# Supplementary Note: Side-chain swaps in a 73-residue minibinder against the stress responsive alpha-beta barrel from Alteromonas

Target, stress responsive alpha-beta barrel (possibly one domain of the full protein): MTDIKRRQFVTSAGALASFAVLPASASSPSSLPSASAKSSSMKNSMLPPILHMVYFWLNNPGSNEDRAKLIAGLESLKAIPQIHSLHIGVPANTLKRDVIDNSFDVSELMFFESIEAQNEYQSHPIHKQFVEQCSDLWRKVIVRDSVSV

Starting binder, the first parent: SALERFVASLPEDISPGEYGSVNERAWISLRRLYEAGQAGDEDGLSPEEYERAKAALVAYLRRYRREHPEVRQ

In silico complex, binder last:
């Protein structure tokens, strides 16, 4: 039984037997793209420098309806062109650790290309509408803005 | 009444920089009064009084935000 697989797939290897991990077409040899390609790919994956972190505490923390309304309001912010990327979340069910503050109900994390882009976001009509329509949902909000080093 | 005391507890004016703390304290207070009423405390809010207190709090906070656009996020 096992011999069947060996005869069909390994034979095309031209790879060293003890380490079939080699190249069988395998990832390795075919994957030796130039360093230039990797360099370019890494450049394109760099995160923008401004991180806007927001955490909300609902008035009614047990209300699935109020949470859904806040999340829907945050989803509407995705139409604002100055936002590079947006993550909307709830406390994650990771391992419990004393340093983890899971007391918030909803989180909003955004990246911006610049402080000016964030300022334009803050004054954007869609953002103002979100605040007007949703501010009655939370009793507390904490904002932390950071810039990459 | 608990409703009247709650409404009277809202500051007539909110000092600069204090909106967030007033907002948080008011919602916590309202929730505690509701829970006290559910537990049979005569000083708590009935469900009907809770809805009225909530409506009053929402109107109070919205009026302040309209008059002070600098407190928006």
């Amino acid at each position: 039984m096992t011999d069947i697989k060996r005869r069909q797939f390994v034979t095309s290897a031209g790879a060293l037997a003890s380490f079939a991990v080699l190249p069988a077409s395998a990832s390795s040899p075919s994957s030796l793209p130039s360093a230039s390609a990797k360099s370019s790919s890494m450049k394109n994956s760099m995160l923008p420098p401004i991180l806007h972190m927001v955490y909300f505490w609902l008035n009614n923390p047990g209300s699935n309806e109020d949470r859904a309304k806040l999340i829907a309001g945050l989803e509407s912010l995705k139409a604002i062109p100055q936002i590079h990327s947006l993550h909307i979340g709830v406390p994650a069910n990771t391992l419990k650790r004393d340093v983890i503050d899971n007391s918030f109900d909803v989180s909003e994390l955004m990246f911006f290309e610049s402080i000016e882009a964030q300022n334009e976001y803050q004054s954007h009509p869609i953002h103002k509408q979100f605040v007007e329509q949703c501010s009655d949902l939370w009793r507390k909000v904490i904002v932390r803005d950071s810039v990459s080093v | 009444s608990a409703l009247e005391r709650f409404v009277a507890s809202l500051p007539e004016d909110i000092s600069p920089g204090e909106y967030g703390s007033v907002n948080e304290r008011a919602w916590i207070s309202l929730r505690r009064l509701y829970e006290a009423g559910q537990a049979g405390d005569e000083d708590g809010l009935s469900p009907e009084e809770y809805e009225r207190a909530k409506a009053a709090l929402v109107a109070y906070l919205r009026r302040y935000r309209r008059e002070h656009p600098e407190v928006r996020q």

Binding was never assayed here: the structures and the effects of every swap alike were computed by a structure prediction model.

## Helix 2 opposite the target's Arg139

Relative to the parent, E24N + R72H was predicted to make the binder a far poorer binder of the target. In the parent, binder Glu24 on helix 2 formed a salt bridge with target Arg139 and lay against target Lys140, while binder Arg72, in the C-terminal tail, rested on target Val131. The mutant gave no reliable placement, so its new contacts cannot be read. Asparagine carries no charge to pair with Arg139, which may have contributed, but the two swaps were not separated. The parent was kept.

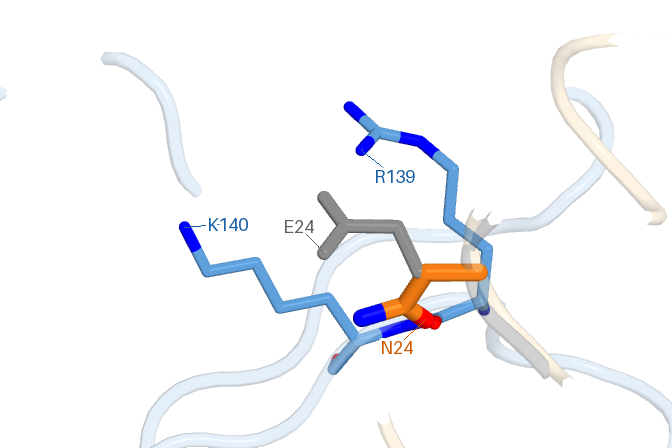
Close-up of E24N laid onto the parent's pose, with the old side chain in gray, the new one in orange and the target's Arg139 and Lys140 in blue. These views use one predicted model apiece and draw its polar contacts as dashes; the description keeps to bonds found in a majority of the models.

With I28F installed, the binder was predicted to prove a far inferior binder. Binder Ile28, also on helix 2, had only grazed target Arg139, and the phenylalanine mutant could not be placed with confidence. So slight a contact does not explain so large a loss. The bulkier aromatic ring may have fitted poorly, but that is a guess. The parent again stood.

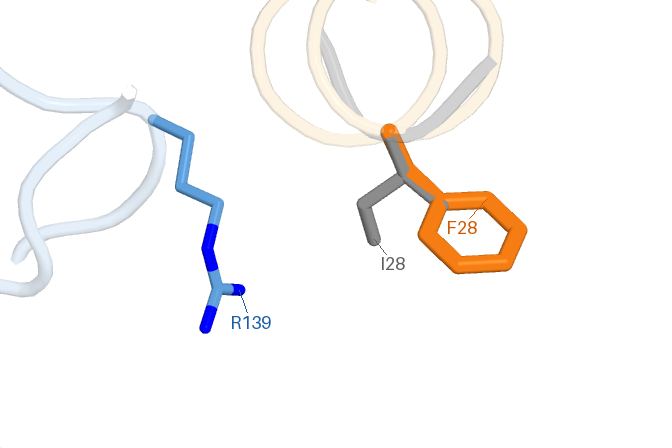
Close-up of I28F laid onto the parent's pose, with the target's Arg139 drawn.

## Helices 2 and 3 beside the target's Ser135 to Arg139

The predicted binding call for N23K + V58K against the target was a gain. On helix 2, the Asn23 side chain had hydrogen-bonded to the backbone of target Trp138 and Arg139. Lys23 instead reached the backbone of Ser135 and Trp138, bonded to the Ser135 side chain as well, and lay against Trp138 and Arg139. On helix 3, residue 58 stayed against target Asp136, now as a lysine, whose positive charge probably suits that acid better than valine did. Binder Arg65 also gained a hydrogen bond to Ser135. The swaps share the credit, and both were carried into the new parent.

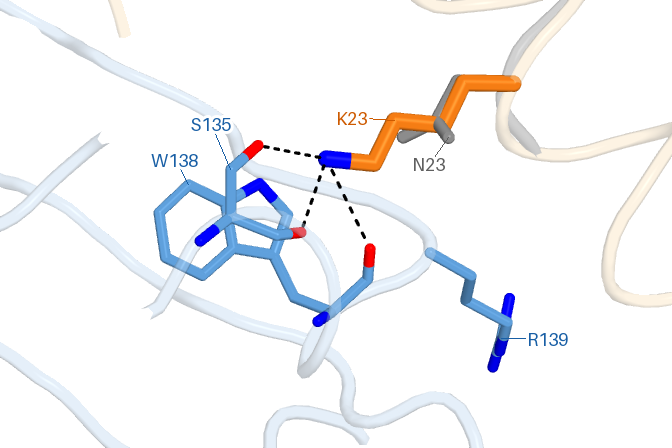
Close-up of N23K, with the old binder laid onto the new pose and the target's Ser135, Trp138 and Arg139 drawn.

Relative to the parent, E18Q + Y19L + W27Y was predicted to make the binder a far poorer binder of the target. All three positions lie on helix 2. Glu18 had no lasting contact and Tyr19 only brushed target Ser135, but Trp27 lay against target Asn59 and Arg139. No trustworthy pose emerged for the mutant. Tyrosine offers a smaller aromatic surface than tryptophan, a possible factor, though the trio cannot be untangled. None of the swaps was kept.

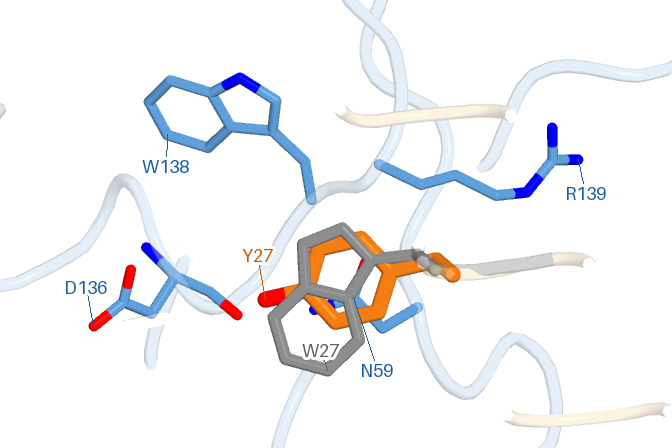
Close-up of W27Y laid onto the parent's pose, with the target's Asn59, Asp136, Trp138 and Arg139 drawn.

With K23E installed, the binder was predicted to prove a far inferior binder. Lys23 had supplied the hydrogen bonds to Ser135 and Trp138 described above, and the glutamate mutant had no dependable pose to compare. This swap was made alone, so the loss belongs to it. The likely reason is the reversal from positive to negative charge. Lys23 stayed in the parent.

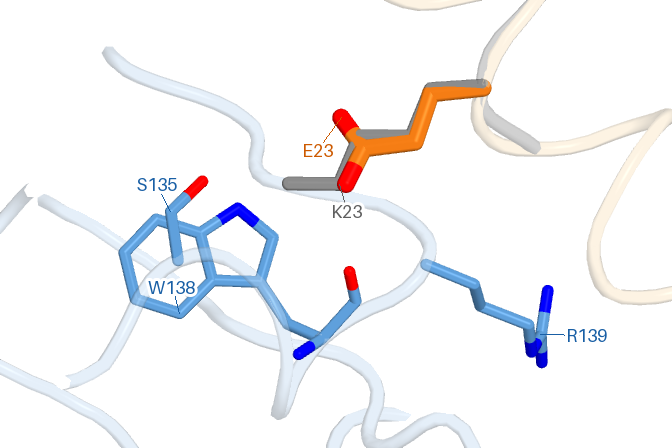
Close-up of K23E laid onto the parent's pose, with the target's Ser135, Trp138 and Arg139 drawn.

The predicted binding call for S21A + K23G against the target was a large loss. Binder Ser21, on helix 2, had made no lasting contact with the target, whereas Lys23 held its hydrogen bonds to Ser135 and Trp138. The mutant's position on the target was left unresolved. Glycine has no side chain with which to replace those bonds, which plausibly mattered, although this pair alone could not assign the blame. The parent was unchanged.

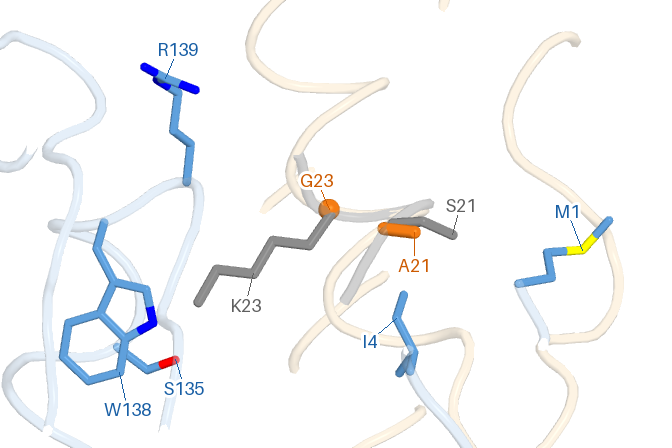
Close-up of S21A + K23G laid onto the parent's pose, with the target's Met1, Ile4, Ser135, Trp138 and Arg139 drawn.

Relative to the parent, R62S was predicted to make the binder a poorer binder of the target. Binder Arg62, on helix 3, had formed a salt bridge with target Asp136, and Ser62 kept no lasting contact with the target. Serine is short and uncharged, so the lost charge pairing probably accounts for the drop. Arg62 was retained.

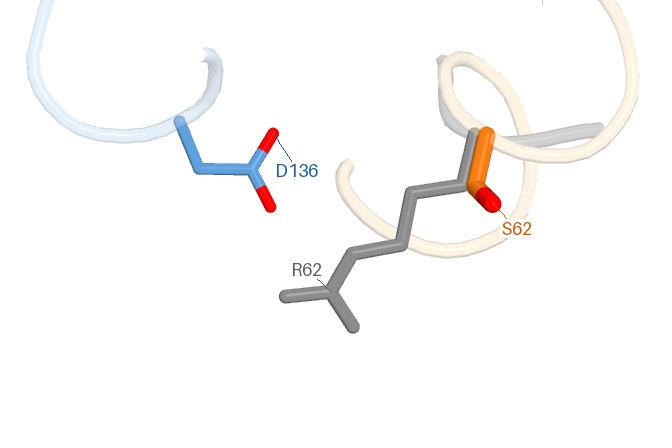
Close-up of R62S, with the target's Asp136 drawn.

## The C-terminal tail and the target's strands

With Q73Y installed, the binder was predicted to prove a superior binder. Gln73, the binder's final residue, had hydrogen-bonded to target Trp138 and rested on Trp138 and Val141. Tyr73 bonded to target His52 and lay against Val54, Phe56, Trp138, Val141 and Val143, mostly strand residues. Its backbone also hydrogen-bonded to Ser135. An aromatic ring with a polar hydroxyl plausibly suits this largely hydrophobic patch with a histidine beside it. As the only swap, Q73Y earned the gain and joined the parent.

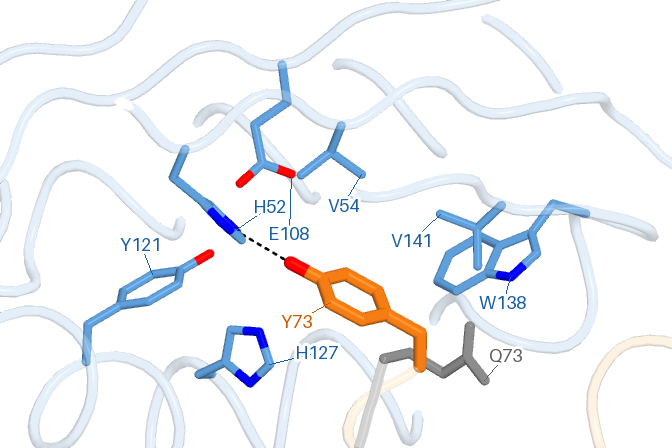
Close-up of Q73Y, with the target's His52, Val54, Glu108, Tyr121, His127, Trp138 and Val141 drawn.

The predicted binding call for K23G against the target was a large loss. Here the glycine swap on helix 2 stood alone, in the parent that now carried Tyr73. Lys23 had still been bonded to Ser135 and Trp138, and without it the prediction no longer settled on a pose. Removing the long, charged side chain was thus enough for a large predicted loss, even with the tyrosine in place. Lys23 was kept.

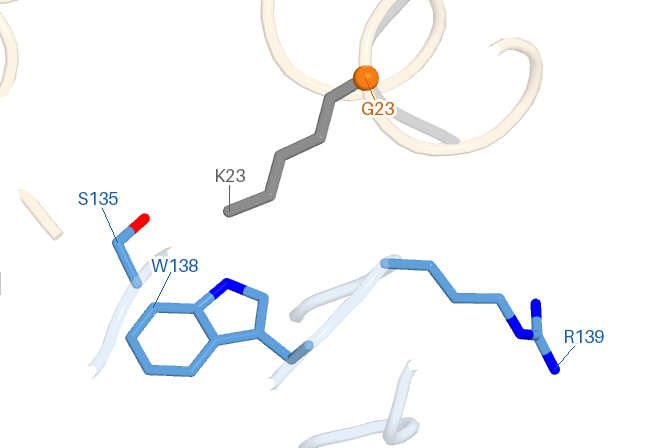
Close-up of K23G laid onto the parent's pose, with the target's Ser135, Trp138 and Arg139 drawn.

Relative to the parent, E70D was predicted to make the binder a poorer binder of the target. Residue 70, in the binder's tail, had no lasting contact before or after. The differences appeared at Tyr73, which lost its hydrogen bond to His52, its contact with Val54 and its backbone bond to Ser135, while gaining a backbone bond to target Gln122 and contact with Val131. The shorter acid may have shifted the nearby tail, but no direct contact shows how. Glu70 remained.

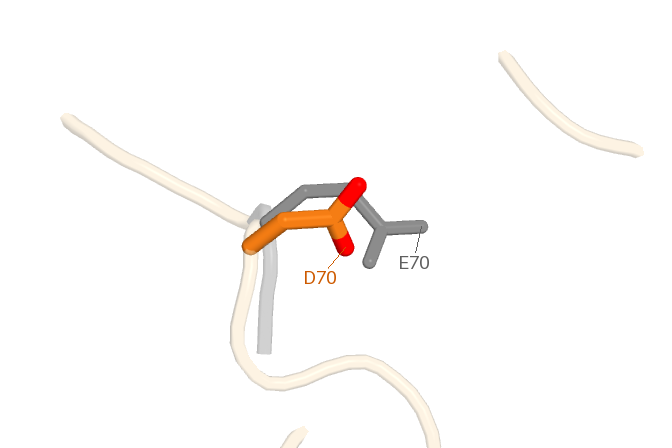
Close-up of E70D, with no target residue close enough to be drawn.

## Helix 2, helix 3 and the tail in combination

With K23F + R31Y + R72L installed, the binder was predicted to prove a far inferior binder. Besides the Lys23 bonds, the parent had binder Arg31, on helix 2, hydrogen-bonded to the backbone of target Asn59 and to Asn60. Arg72 lay against target Gln122 and Ser123, uncomfortably near the like charge of Lys128. The mutant had no firm pose. Three positive side chains were lost together, which may have hurt, but their shares are unknown. The parent stood.

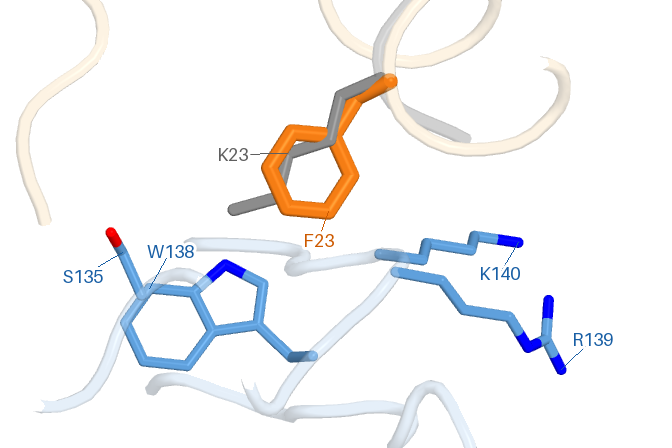
Close-up of K23F, with the target's Ser135, Trp138, Arg139 and Lys140 drawn.

The predicted binding call for R31W + Y73W against the target was a large loss. The binder shifted on the target. Trp31 merely skimmed Asn60, in place of arginine's hydrogen bonds, and Trp73 had only glancing contact with Gln122, His127 and Val131, in place of tyrosine's broad contacts and its bond to His52. Arg72 also came away from Gln122. Tryptophan's greater bulk may not have fitted where tyrosine did, though either swap could have moved the binder. Neither was kept.

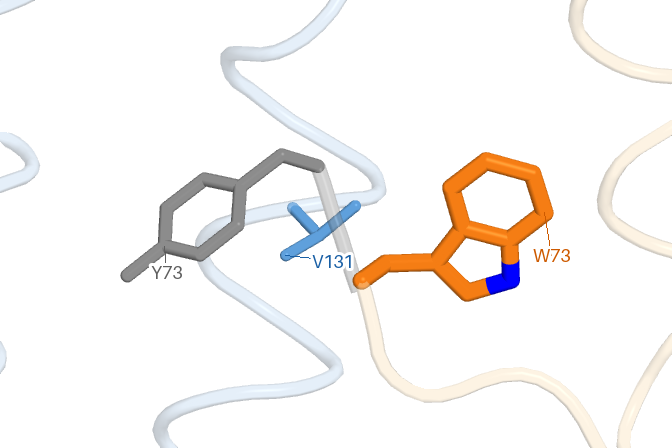
Close-up of Y73W, with the old binder laid onto the new pose and the target's Val131 drawn.

Relative to the parent, I28K + K58R + R72A was predicted to make the binder a far poorer binder of the target. Lys28 lay against target Arg139, a like charge. Arg58 kept contact with Asp136 and added a salt bridge, and Ala72 exchanged Gln122 and Ser123 for Val131. Meanwhile Lys23 lost its contact with Arg139, and Tyr73 its backbone bond to Ser135. Repulsion at Arg139 is a plausible cost, but the swaps were not isolated. The new salt bridge did not rescue the mutant, and the parent was retained.

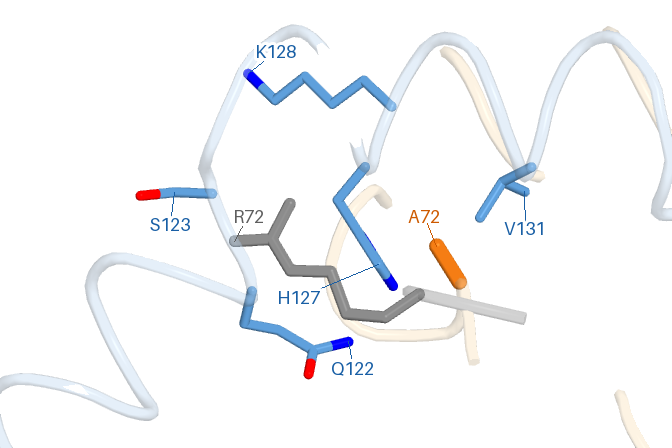
Close-up of R72A, with the target's Gln122, Ser123, His127, Lys128 and Val131 drawn.

With Y19E + R72Y installed, the binder was predicted to prove a far inferior binder. Binder Tyr19 had barely met target Ser135, and Arg72 had lain against Gln122 and Ser123 near Lys128. No credible pose was returned. These modest contacts do not explain the size of the loss, nor which swap caused it. Both were dropped.

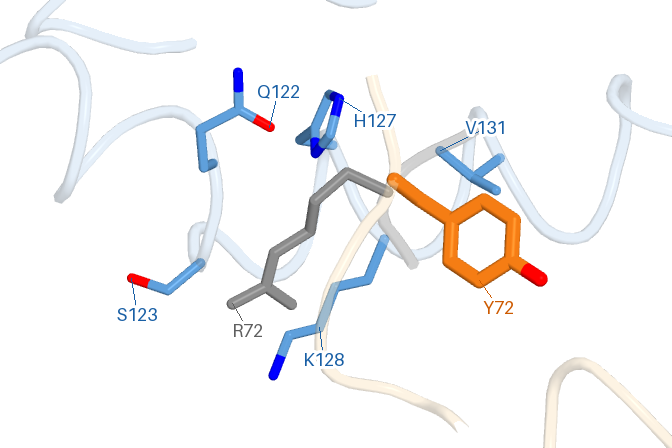
Close-up of R72Y, with the target's Gln122, Ser123, His127, Lys128 and Val131 drawn.

The predicted binding call for E24K + R62S + R72F against the target was a large loss. The parent's Glu24 paired with Arg139 and lay beside Lys140, and its Arg62 paired with Asp136. The mutant's pose was too uncertain to read. Lysine at 24 would set positive charge against positive charge, a likely penalty, and R62S had already been unfavorable alone. The contribution of R72F stayed hidden. The parent did not change.

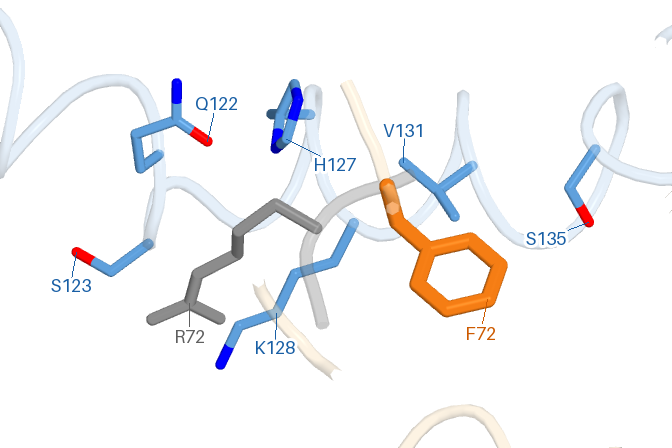
Close-up of R72F, with the target's Gln122, Ser123, His127, Lys128, Val131 and Ser135 drawn.

## Helix 3, helix 2 and the tail

Relative to the parent, Y50D was predicted to make the binder a poorer binder of the target. Residue 50, on helix 3, had no lasting contact with the target as tyrosine or as aspartate. The losses were at Tyr73: its bond to His52, its backbone bond to Ser135 and its contact with Val143. The contacts do not show how residue 50 influenced the tail. Tyr50 was kept.

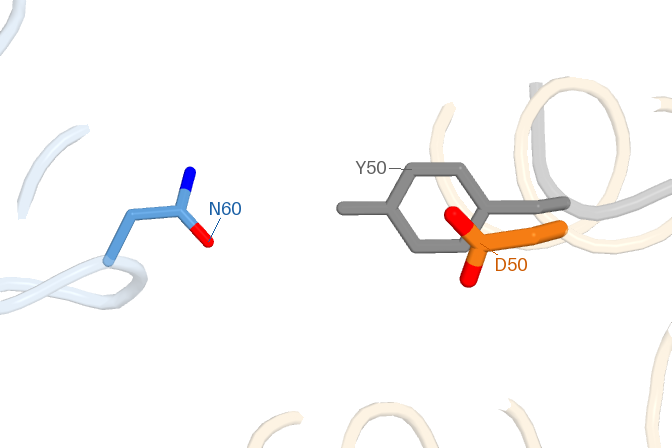
Close-up of Y50D, with the target's Asn60 drawn.

With K23L + R72T installed, the binder was predicted to prove a far inferior binder. Leucine is long enough to cover some surface but cannot replace the hydrogen bonds of Lys23 to Ser135 and Trp138, a probable cause. The mutant had no settled pose, and the effect of exchanging Arg72 for threonine could not be separated. The parent held.

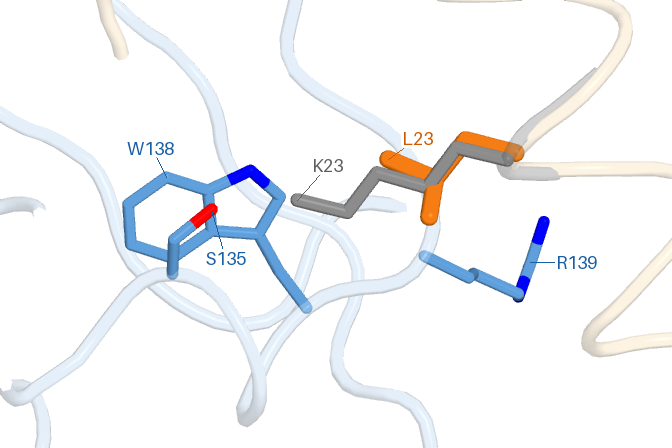
Close-up of K23L laid onto the parent's pose, with the target's Ser135, Trp138 and Arg139 drawn.

The predicted binding call for D13N + E70D + R72D against the target was a gain. Residue 13, in a binder loop, made no lasting contact before or after, and Asp70 only skirted Gln122. Asp72 hydrogen-bonded to Ser135 and Trp138 and lay against Trp138, where Arg72 had sat near Lys128. Tyr73 gained contact with target Glu108 and His127 and a backbone bond to Gln122, while losing its backbone bond to Ser135 and its contact with Val141. Replacing a repelled positive charge at 72 may have helped, but the gain belongs to the trio. E70D had been unfavorable alone in the earlier parent. All three swaps were carried forward.

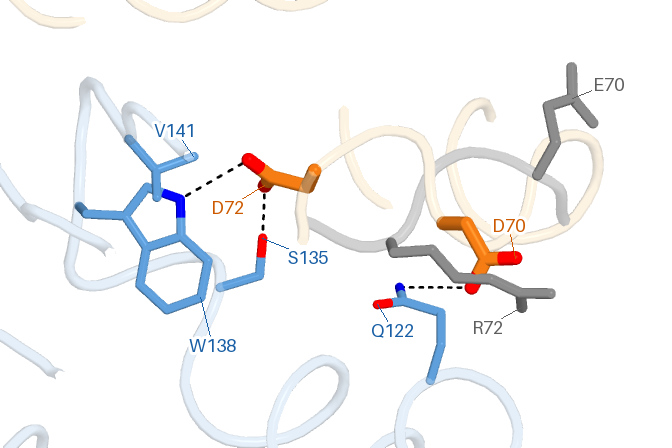
Close-up of E70D + R72D, with the old binder laid onto the new pose and the target's Gln122, Ser135, Trp138 and Val141 drawn.

Relative to the parent, E24R + W27M + Y73I was predicted to make the binder a far poorer binder of the target. The parent's Glu24 paired with Arg139, Trp27 covered Asn59 and Arg139, and Tyr73 bonded to His52, Glu108 and Tyr121 amid a broad hydrophobic surface. The mutant could not be placed reliably. Isoleucine has neither aromatic ring nor hydroxyl, and arginine at 24 reverses the charge; either could have contributed. The parent was left as it was.

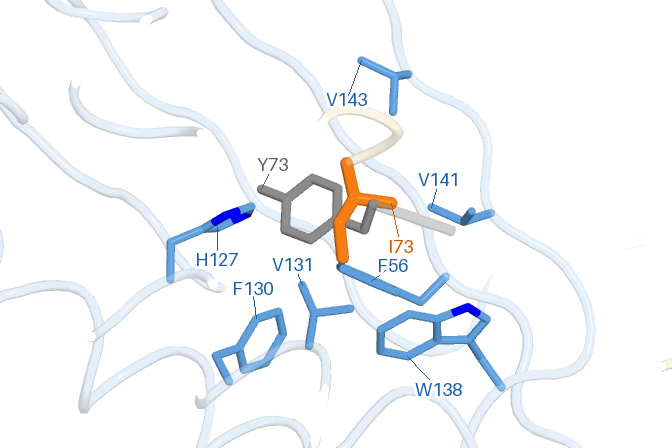
Close-up of Y73I, with the target's Phe56, His127, Phe130, Val131, Trp138, Val141 and Val143 drawn.

## The final design

The best design carried N23K, V58K, Q73Y, D13N, E70D and R72D, and was predicted to be a far better binder than the starting one.

Final binder: SALERFVASLPENISPGEYGSVKERAWISLRRLYEAGQAGDEDGLSPEEYERAKAALKAYLRRYRREHPDVDY

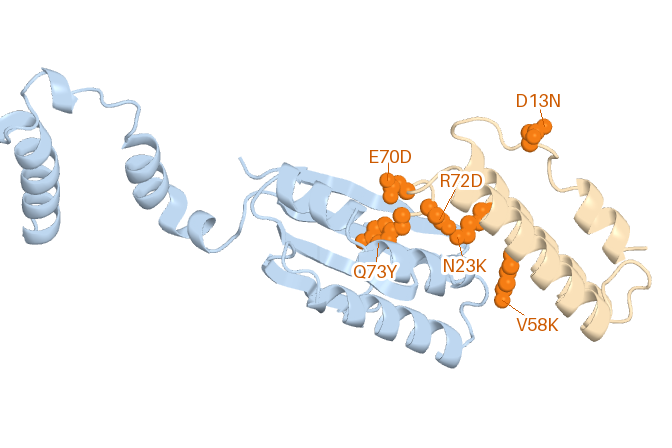
The whole final complex, with the target in pale blue, the binder in pale orange and the side chains that differ from the start as orange spheres.

## What this target wants from a binder

The predictions favor a long, positively charged, hydrogen-bonding side chain at binder position 23, facing target Ser135 and Trp138. Lysine arrived there with a gain shared with V58K. Glutamate and glycine each brought a large loss alone, and phenylalanine and leucine did so in company.

Position 24 appears to want an acid opposite target Arg139 and Lys140. Asparagine, lysine and arginine all coincided with large losses, though never alone. Tryptophan at 27 and arginine at 31 are supported by their contacts and by failed combinations, not by isolated swaps. Position 28 is best left as isoleucine: phenylalanine alone was strongly unfavorable.

On helix 3, positive side chains suit target Asp136. Arg62 has the clearest support, since serine alone weakened the prediction. Lys58 and the untested Arg65 fit the same pattern.

In the tail, tyrosine at 73 is the best-supported choice, combining an aromatic ring with hydrogen bonding near target His52 and the hydrophobic strands. Tryptophan and isoleucine fared badly there, but only alongside other swaps. Aspartate at 72 looks promising beside Ser135 and Trp138, but its benefit was never separated from D13N and E70D. Positions without direct contact also deserve caution, since E70D and Y50D each weakened the prediction alone while Tyr73 lost contacts.